# Design review: a minibinder against the sugar 3,4-ketoisomerase QdtA

The starting design was a 92-residue minibinder that sat against a bacterial sugar 3,4-ketoisomerase QdtA cupin domain-containing protein, pairing its second and fifth strands with strands of the target.

Target sequence: MSVGKDKKTMYYNEVKEIELPKIKDLRGNLTFLEQNNHIPFPIKRVYWIYDVPGGENRGGHAFKNTSEFIIPLSGGFTVDIKRGEKKSFFQLTQTNKGLYVPAMTWRKIGSFISNSVCLVITDTEFKDNIYIRDFMEYIKIYNTL

Starting design: MKKKEVSSKGLLLIPNQSVLFKDENAESIKKAREAFLKILKNPALIVDIDPSPSAEEQAEKIKEKLGKLKKLLNIKSVKAISSNEISIDFKS

Computed backbone of the complex, before any changes:
Amino acid sequence: MSVGKDKKTMYYNEVKEIELPKIKDLRGNLTFLEQNNHIPFPIKRVYWIYDVPGGENRGGHAFKNTSEFIIPLSGGFTVDIKRGEKKSFFQLTQTNKGLYVPAMTWRKIGSFISNSVCLVITDTEFKDNIYIRDFMEYIKIYNTL
Amino acid sequence: MKKKEVSSKGLLLIPNQSVLFKDENAESIKKAREAFLKILKNPALIVDIDPSPSAEEQAEKIKEKLGKLKKLLNIKSVKAISSNEISIDFKS
Repeated sequence: MSVGKDKKTMYYNEVKEIELPKIKDLRGNLTFLEQNNHIPFPIKRVYWIYDVPGGENRGGHAFKNTSEFIIPLSGGFTVDIKRGEKKSFFQLTQTNKGLYVPAMTWRKIGSFISNSVCLVITDTEFKDNIYIRDFMEYIKIYNTL
Repeated sequence: MKKKEVSSKGLLLIPNQSVLFKDENAESIKKAREAFLKILKNPALIVDIDPSPSAEEQAEKIKEKLGKLKKLLNIKSVKAISSNEISIDFKS
């Protein structure tokens, strides 16, 4: 077994669900996060995707240099993950439970519930994103790491 | 009679690049407010995410609210990236 490896790689090299603080109230709940605290990176960009037509997907790429945190701000959706050829699948339906996706992770967001809002927080500005949009290219690059 | 803006999920931007959002039709209560006093010491921009206007119109409404908040919240730009996507970049 790799002694101490899990402690060194937590939040850096693995896709992980992260539970955020939730302040409960019978009239509504509030959740929040802070950079370099609840998520392991500084916030350089926040964007949201909404009114996704039925049956449509978003994503289908990897970021070469960008980590992201994906939150179902409203409704819900599915995130399909590939790390190299290893597949995993996450259903995001609770606003206080988001998905940390490190750089060099292929991901696709789909199966949106009506009126869903997908909030994404990243450690790079839009202009600094380096996308890999071809899966075969992604696999070649991933295998050199 | 005027239809009121729908109470919807909001995004609250706070200095030091913290992201805060409301999950439901929340009303302030004493307990929730006490928990937030340590977080909400600074000015904040409220972004209404579930409006009916286009992404371009939403981005413009956010820009109109910025004023002094742009510098205080360290916001670099607000843009409609597509018809379904709005993006906020922050300064380093």

In binder strand 2, V19 and F21 made backbone hydrogen bonds with target L33 and T31. Loop residue N84 and strand 5 residues I86, I88 and F90 paired likewise with target Y50, W48, V46 and K44. Aliphatic binder side chains surrounded target W48, while binder E85, S87 and D89 met target R45. Below, residues belong to the binder unless marked as the target's.

All structures and outcomes here are computed predictions, plausible but untested by experiment. Each candidate was built on and compared with the reference, the best design up to that point.

## A32->I, E85->F and F90->H

A32 in helix 1 grazed target I23, E85 formed salt bridges with target R45 and R58, and F90 lay against target I43, K44 and V46. Predicted engagement of the target by this variant waned sharply. No reliable pose emerged. Lost charge pairing and a more polar ring at position 90 were both plausible causes.

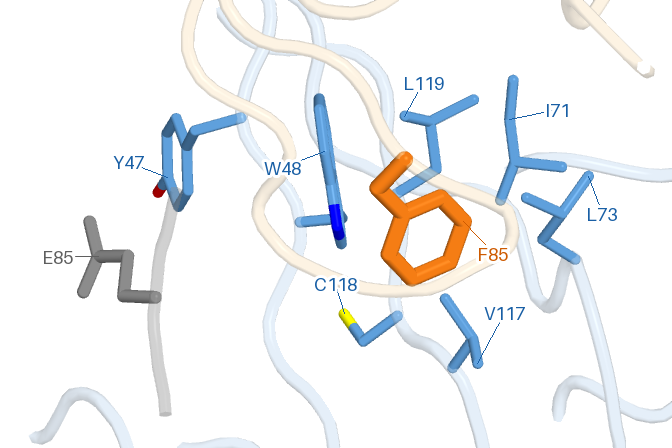
E85->F overlaid on the reference pose near target Y47, W48 and L73, with the old side chain gray, the new one orange and target residues blue. Here and below, any dashes link polar atoms that lie close in one sampled model; the text counts only contacts that most of the models share.

## N84->T and E85->M

N84 hydrogen-bonded to the backbone of target Y50 and D51, while E85 supplemented its salt bridges by resting on target Y47 and I49. The pair gave a far worse predicted binder. Its placement was uncertain. Methionine cannot replace the charge, and branched threonine may have suited the loop poorly.

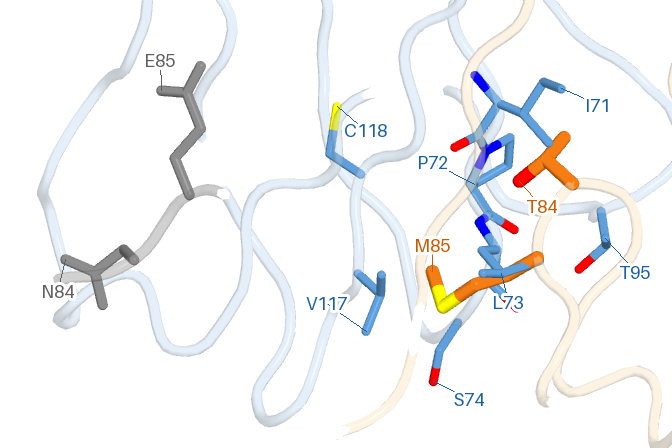
N84->T and E85->M overlaid on the reference pose, with target L73, S74 and V117.

## F21->W, P53->L and S83->D

F21 touched target T31, I71, L73 and T95, and loop residues P53 and S83 skimmed target Y50. With these edits in place, the binder was predicted to outbind the reference, and it became the new one.

L53 and D83 each made a backbone hydrogen bond to target Y50. W21 only brushed target N29 and L30, and F36 lost contact with target F32. The loop bonds may have outweighed the lost packing, since replacing proline frees a backbone NH, but no edit was isolated.

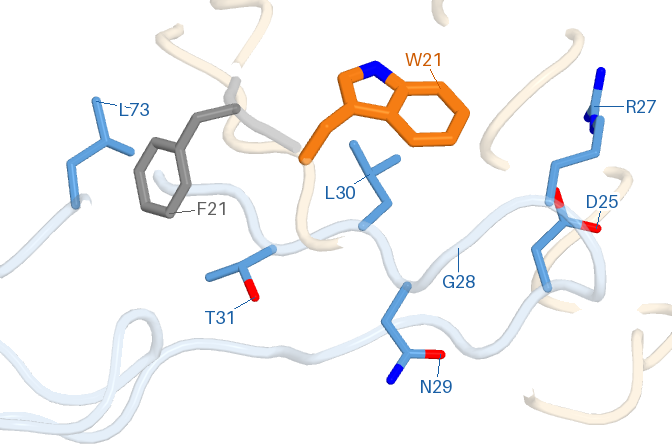
F21->W beside target N29, L30, T31 and L73.

## N84->Y and E85->A

N84 now hydrogen-bonded to target Y50 and R58, and E85 paired with target R45. Modelled engagement of the target fell steeply. The binder could not be placed with confidence. Alanine removed the acid, and tyrosine may have been too bulky for this polar junction.

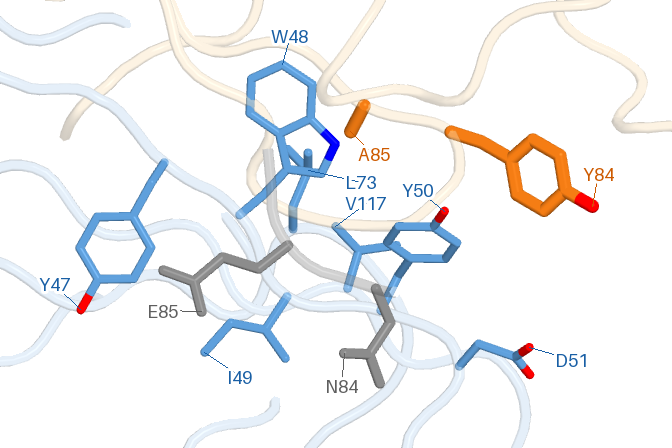
N84->Y and E85->A overlaid on the reference pose, with target Y47, I49, Y50 and D51.

## N16->D and W21->F

Loop residue N16 lightly touched target Q35, as W21 did target N29 and L30. The result was a worse predicted binder. D16 stayed at the margin of target Q35, and F21 only grazed target L30, T31 and L73, without regaining its original packing. These faint contacts did not explain the decline.

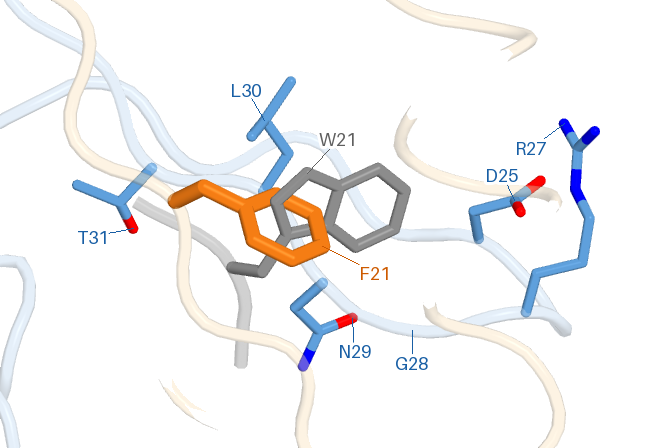
W21->F beside target N29, L30 and T31.

## K4->L and I88->F

K4, in a loop, skimmed target D51, while I88 paired with target V46 and leaned on target W48. With both edits, the binder was predicted to underperform the reference badly. No dependable pose was found. A rigid ring at position 88 may have crowded target W48, though K4->L could have contributed.

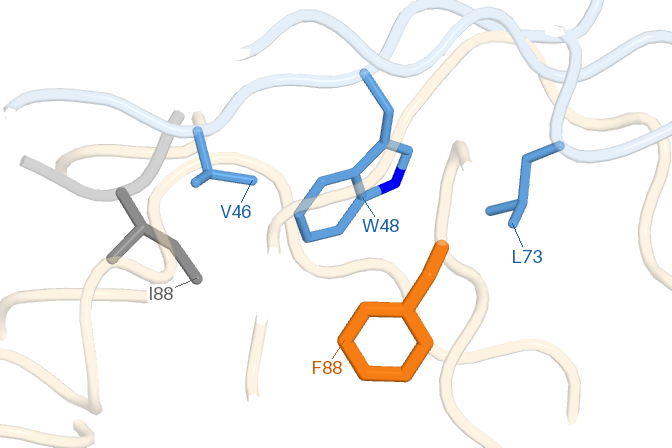
I88->F overlaid on the reference pose, with target V46, W48 and L73.

## S87->Y and F90->V

In strand 5, S87 hydrogen-bonded to target R45, and F90 covered target I43, K44 and V46. Computed engagement by this variant dropped greatly. Its position on the target was unresolved. Tyrosine probably could not reproduce serine's short bond, and valine offered less packing surface than phenylalanine.

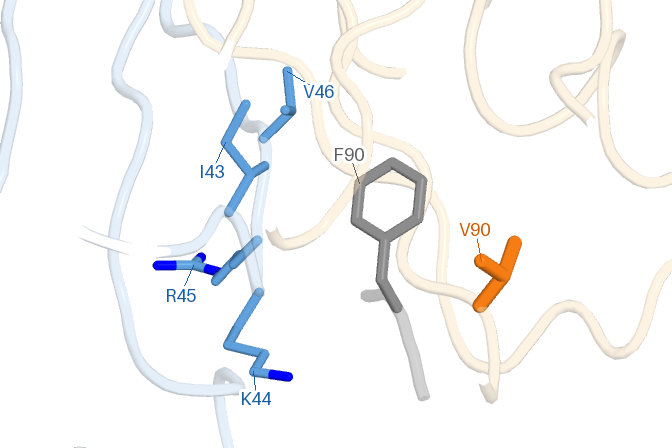
F90->V overlaid on the reference pose, with target I43, K44 and V46.

## N16->W and S18->I

N16 and strand 2 residue S18 made only glancing contact with target Q35 and L33, respectively. The edits gave a better predicted binder, which became the reference.

W16 settled against target Q35, I18 held no steady target contact, and F90 lost target V46. The broad indole may have added useful surface, and isoleucine's preference for strands may have steadied the binder, but their contributions were not separated.

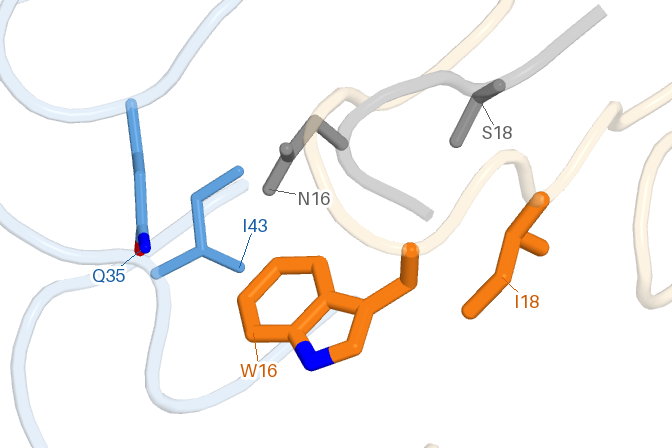
N16->W and S18->I near target Q35 and I43, with the previous binder overlaid on the new pose.

## K22->E

K22 in strand 2 rested against target L73. With K22->E in place, the binder was predicted to roughly match the reference, so the edit was not kept. E22 paired with the backbone of target N29 and touched target T95. I49 gained target L73 while F36 lost target I23, so gains and losses may have cancelled.

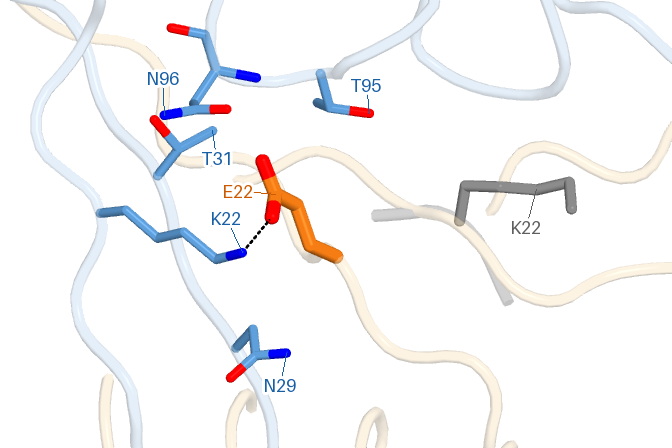
K22->E near target N29, T31 and T95, with the previous binder overlaid on the new pose.

## I14->K, W16->F and N84->W

I14 in strand 1 had no steady target contact, W16 lay on target Q35, and N84 hydrogen-bonded to target Y50, D51 and R58. Predicted engagement waned severely.

K14 stayed clear of the target, and F16 grazed target I43. W84 kept the backbone pairing but traded its other hydrogen bonds for packing against target P53 and R58. E85 regained target R58 and F90 regained target V46, whereas W21 lost target L30 and Q58 its bond to target Y50. The thinner hydrogen-bond network was one likely cost.

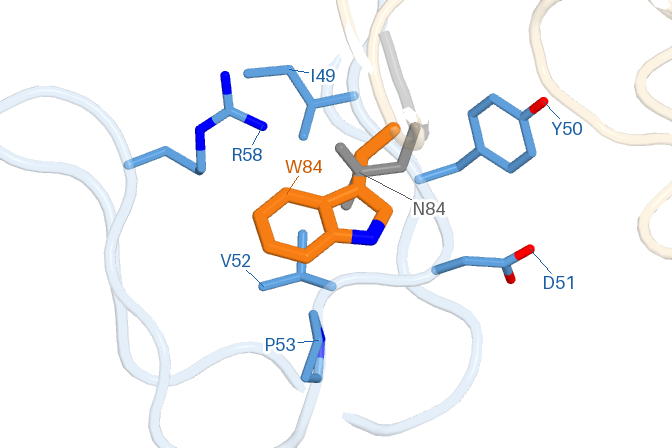
N84->W among target Y50, D51, P53 and R58.

## W16->H and I62->F

W16 contacted target Q35, and I62 in helix 2 helped enclose target W48. This pair made a worse binder in the model. H16 moved to target S74, F62 found no lasting contact, and D89 lost its salt bridge to target R45, although F90 recovered target V46. Reduced cover of target W48 may have contributed.

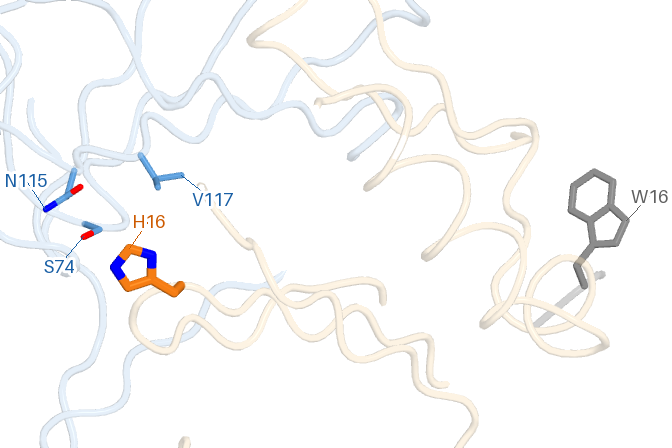
W16->H near target S74, N115 and V117, with the previous binder overlaid on the new pose.

## K22->Q, A55->I and I88->Q

K22 touched target L73, the backbone of A55 in helix 2 bonded to target Y50, and I88 sat against target W48. So edited, the binder was expected to fall far short of the reference. It had no trustworthy pose. Polar glutamine in the hydrophobic cluster at position 88 was a plausible cause, as was a branched residue in helix 2.

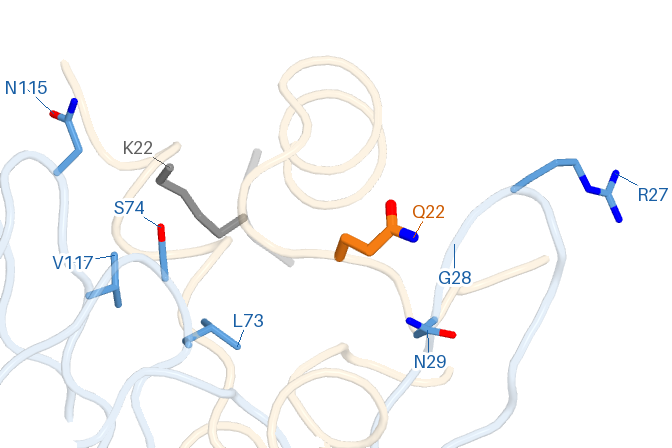
K22->Q overlaid on the reference pose, with target N29, L73 and S74.

## F36->Q

F36 in helix 1 leaned on target I23. Predicted engagement by the F36->Q variant persisted essentially unchanged, and the reference stood. The pose shifted, leaving Q36 just brushing target R27 and L30. The aromatic contact therefore seemed dispensable.

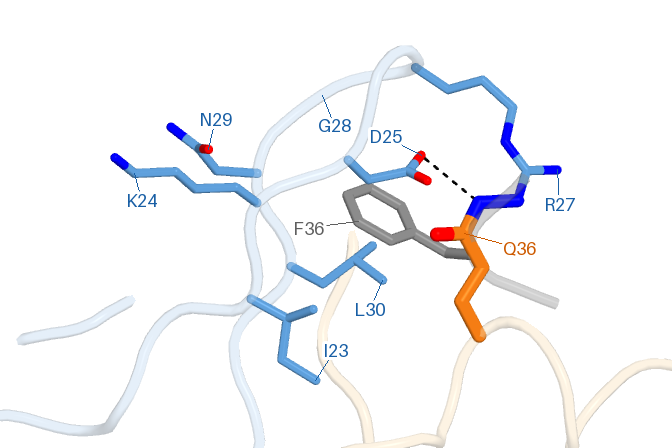
F36->Q beside target I23, R27 and L30.

## A35->P, I62->R and K76->R

A35 in helix 1 grazed target R27, I62 touched target W48, and K76 in strand 4 formed a salt bridge with target E125, near target K127. Together the edits gave a far worse predicted binder. No pose could be trusted. Proline may have broken the helix, and R62 would have brought charge into a hydrophobic cluster.

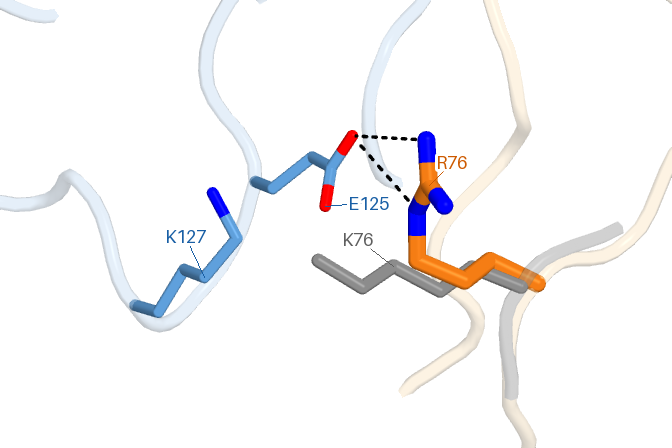
K76->R beside target E125 and K127.

## K76->H and F90->Q

K76 paired with target E125, and F90 lay across target I43 and K44. With these edits in place, the binder was predicted to trail the reference by a wide margin.

H76 made only a hydrogen bond to target E125, and Q90 held target K44 but lost target I43. S92 gained bonds to target E125, while F36 lost target I23. The new polar contacts apparently could not replace a salt bridge and hydrophobic packing.

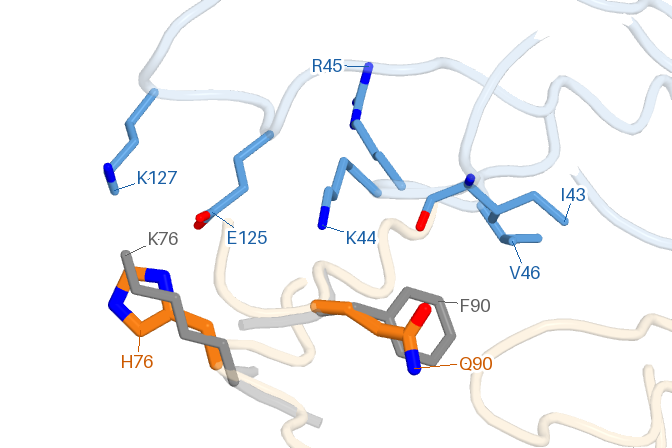
K76->H and F90->Q with target I43, K44, E125 and K127.

## W21->F and S87->R

W21 rested on target L30, and S87 bonded to target R45. Modelled engagement weakened drastically. The binder's placement was left in doubt. An arginine facing target R45 would probably be repelled, though this pair alone could not assign the loss.

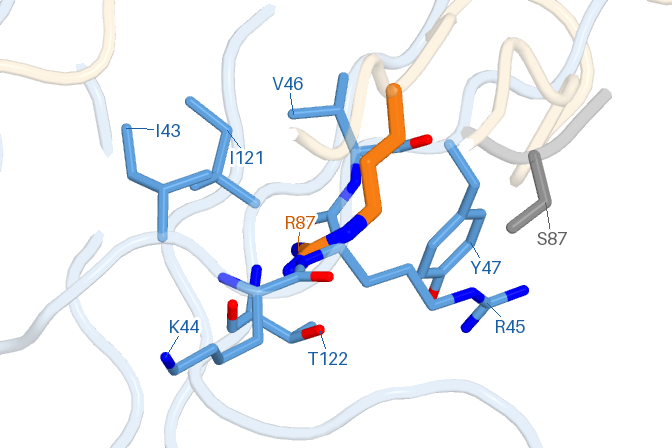
S87->R overlaid on the reference pose, with target K44, R45 and Y47.

## W21->F

W21, lying against target L30, was edited alone. W21->F gave a better predicted binder and was carried forward. F21 kept that contact, and I18 gained packing against target V46, so the smaller ring may have let strand 2 settle. The earlier losses involving this edit probably reflected its partners, N16->D and S87->R, or, in the first case, the absence of W16 and I18.

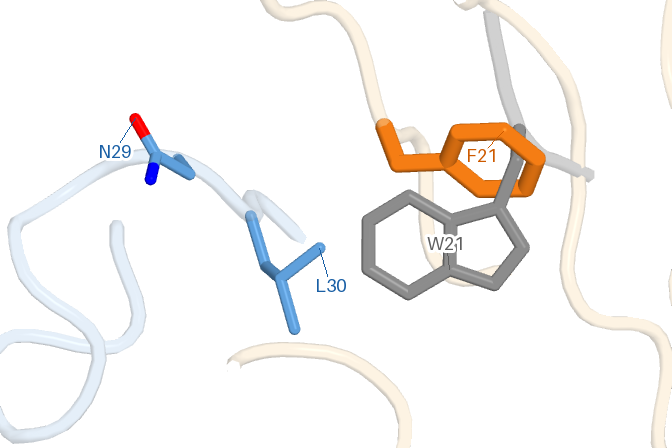
W21->F near target N29 and L30, with the previous binder overlaid on the new pose.

## The design with N16->W, S18->I, P53->L and S83->D

This last candidate was the best overall, with a confidently modelled interface and far better predicted binding than the start.

Final design: MKKKEVSSKGLLLIPWQIVLFKDENAESIKKAREAFLKILKNPALIVDIDPSLSAEEQAEKIKEKLGKLKKLLNIKSVKAISDNEISIDFKS

Position 21 had returned to phenylalanine, but strand 2 had slipped by one residue. I18 and L20 now paired with target L33 and T31, in place of V19 and F21.

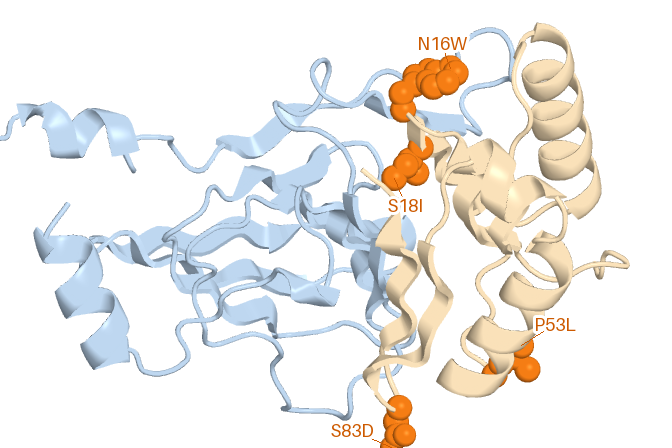
The whole final complex, with the target pale blue, the binder pale orange and side chains that differ from the start as orange spheres.

## What this target wants

The predictions favored backbone pairing along both strands, supported by hydrophobic side chains. On strand 2 and its adjoining loop, that meant tryptophan at 16, aliphatic residues at 18 to 20, and phenylalanine over tryptophan at 21. Elsewhere, L11, V47, I49, I62, I86 and I88 enclosed target W48, and F90 covered target I43.

The favored polar contacts were compact N84 at target Y50, D51 and R58, small S87 with acidic E85 and D89 at target R45, and K76 at target E125. Backbone bonds to target Y50 from positions 53 and 55 completed the network. K22->E and F36->Q were tolerated.

The predictions argued against removing the acid at 85, enlarging 84 or 87, placing aromatic or polar side chains at 62 or 88, and making 90 smaller or more polar. Those cautions all came from combined edits, so each remains an inference about its individual position.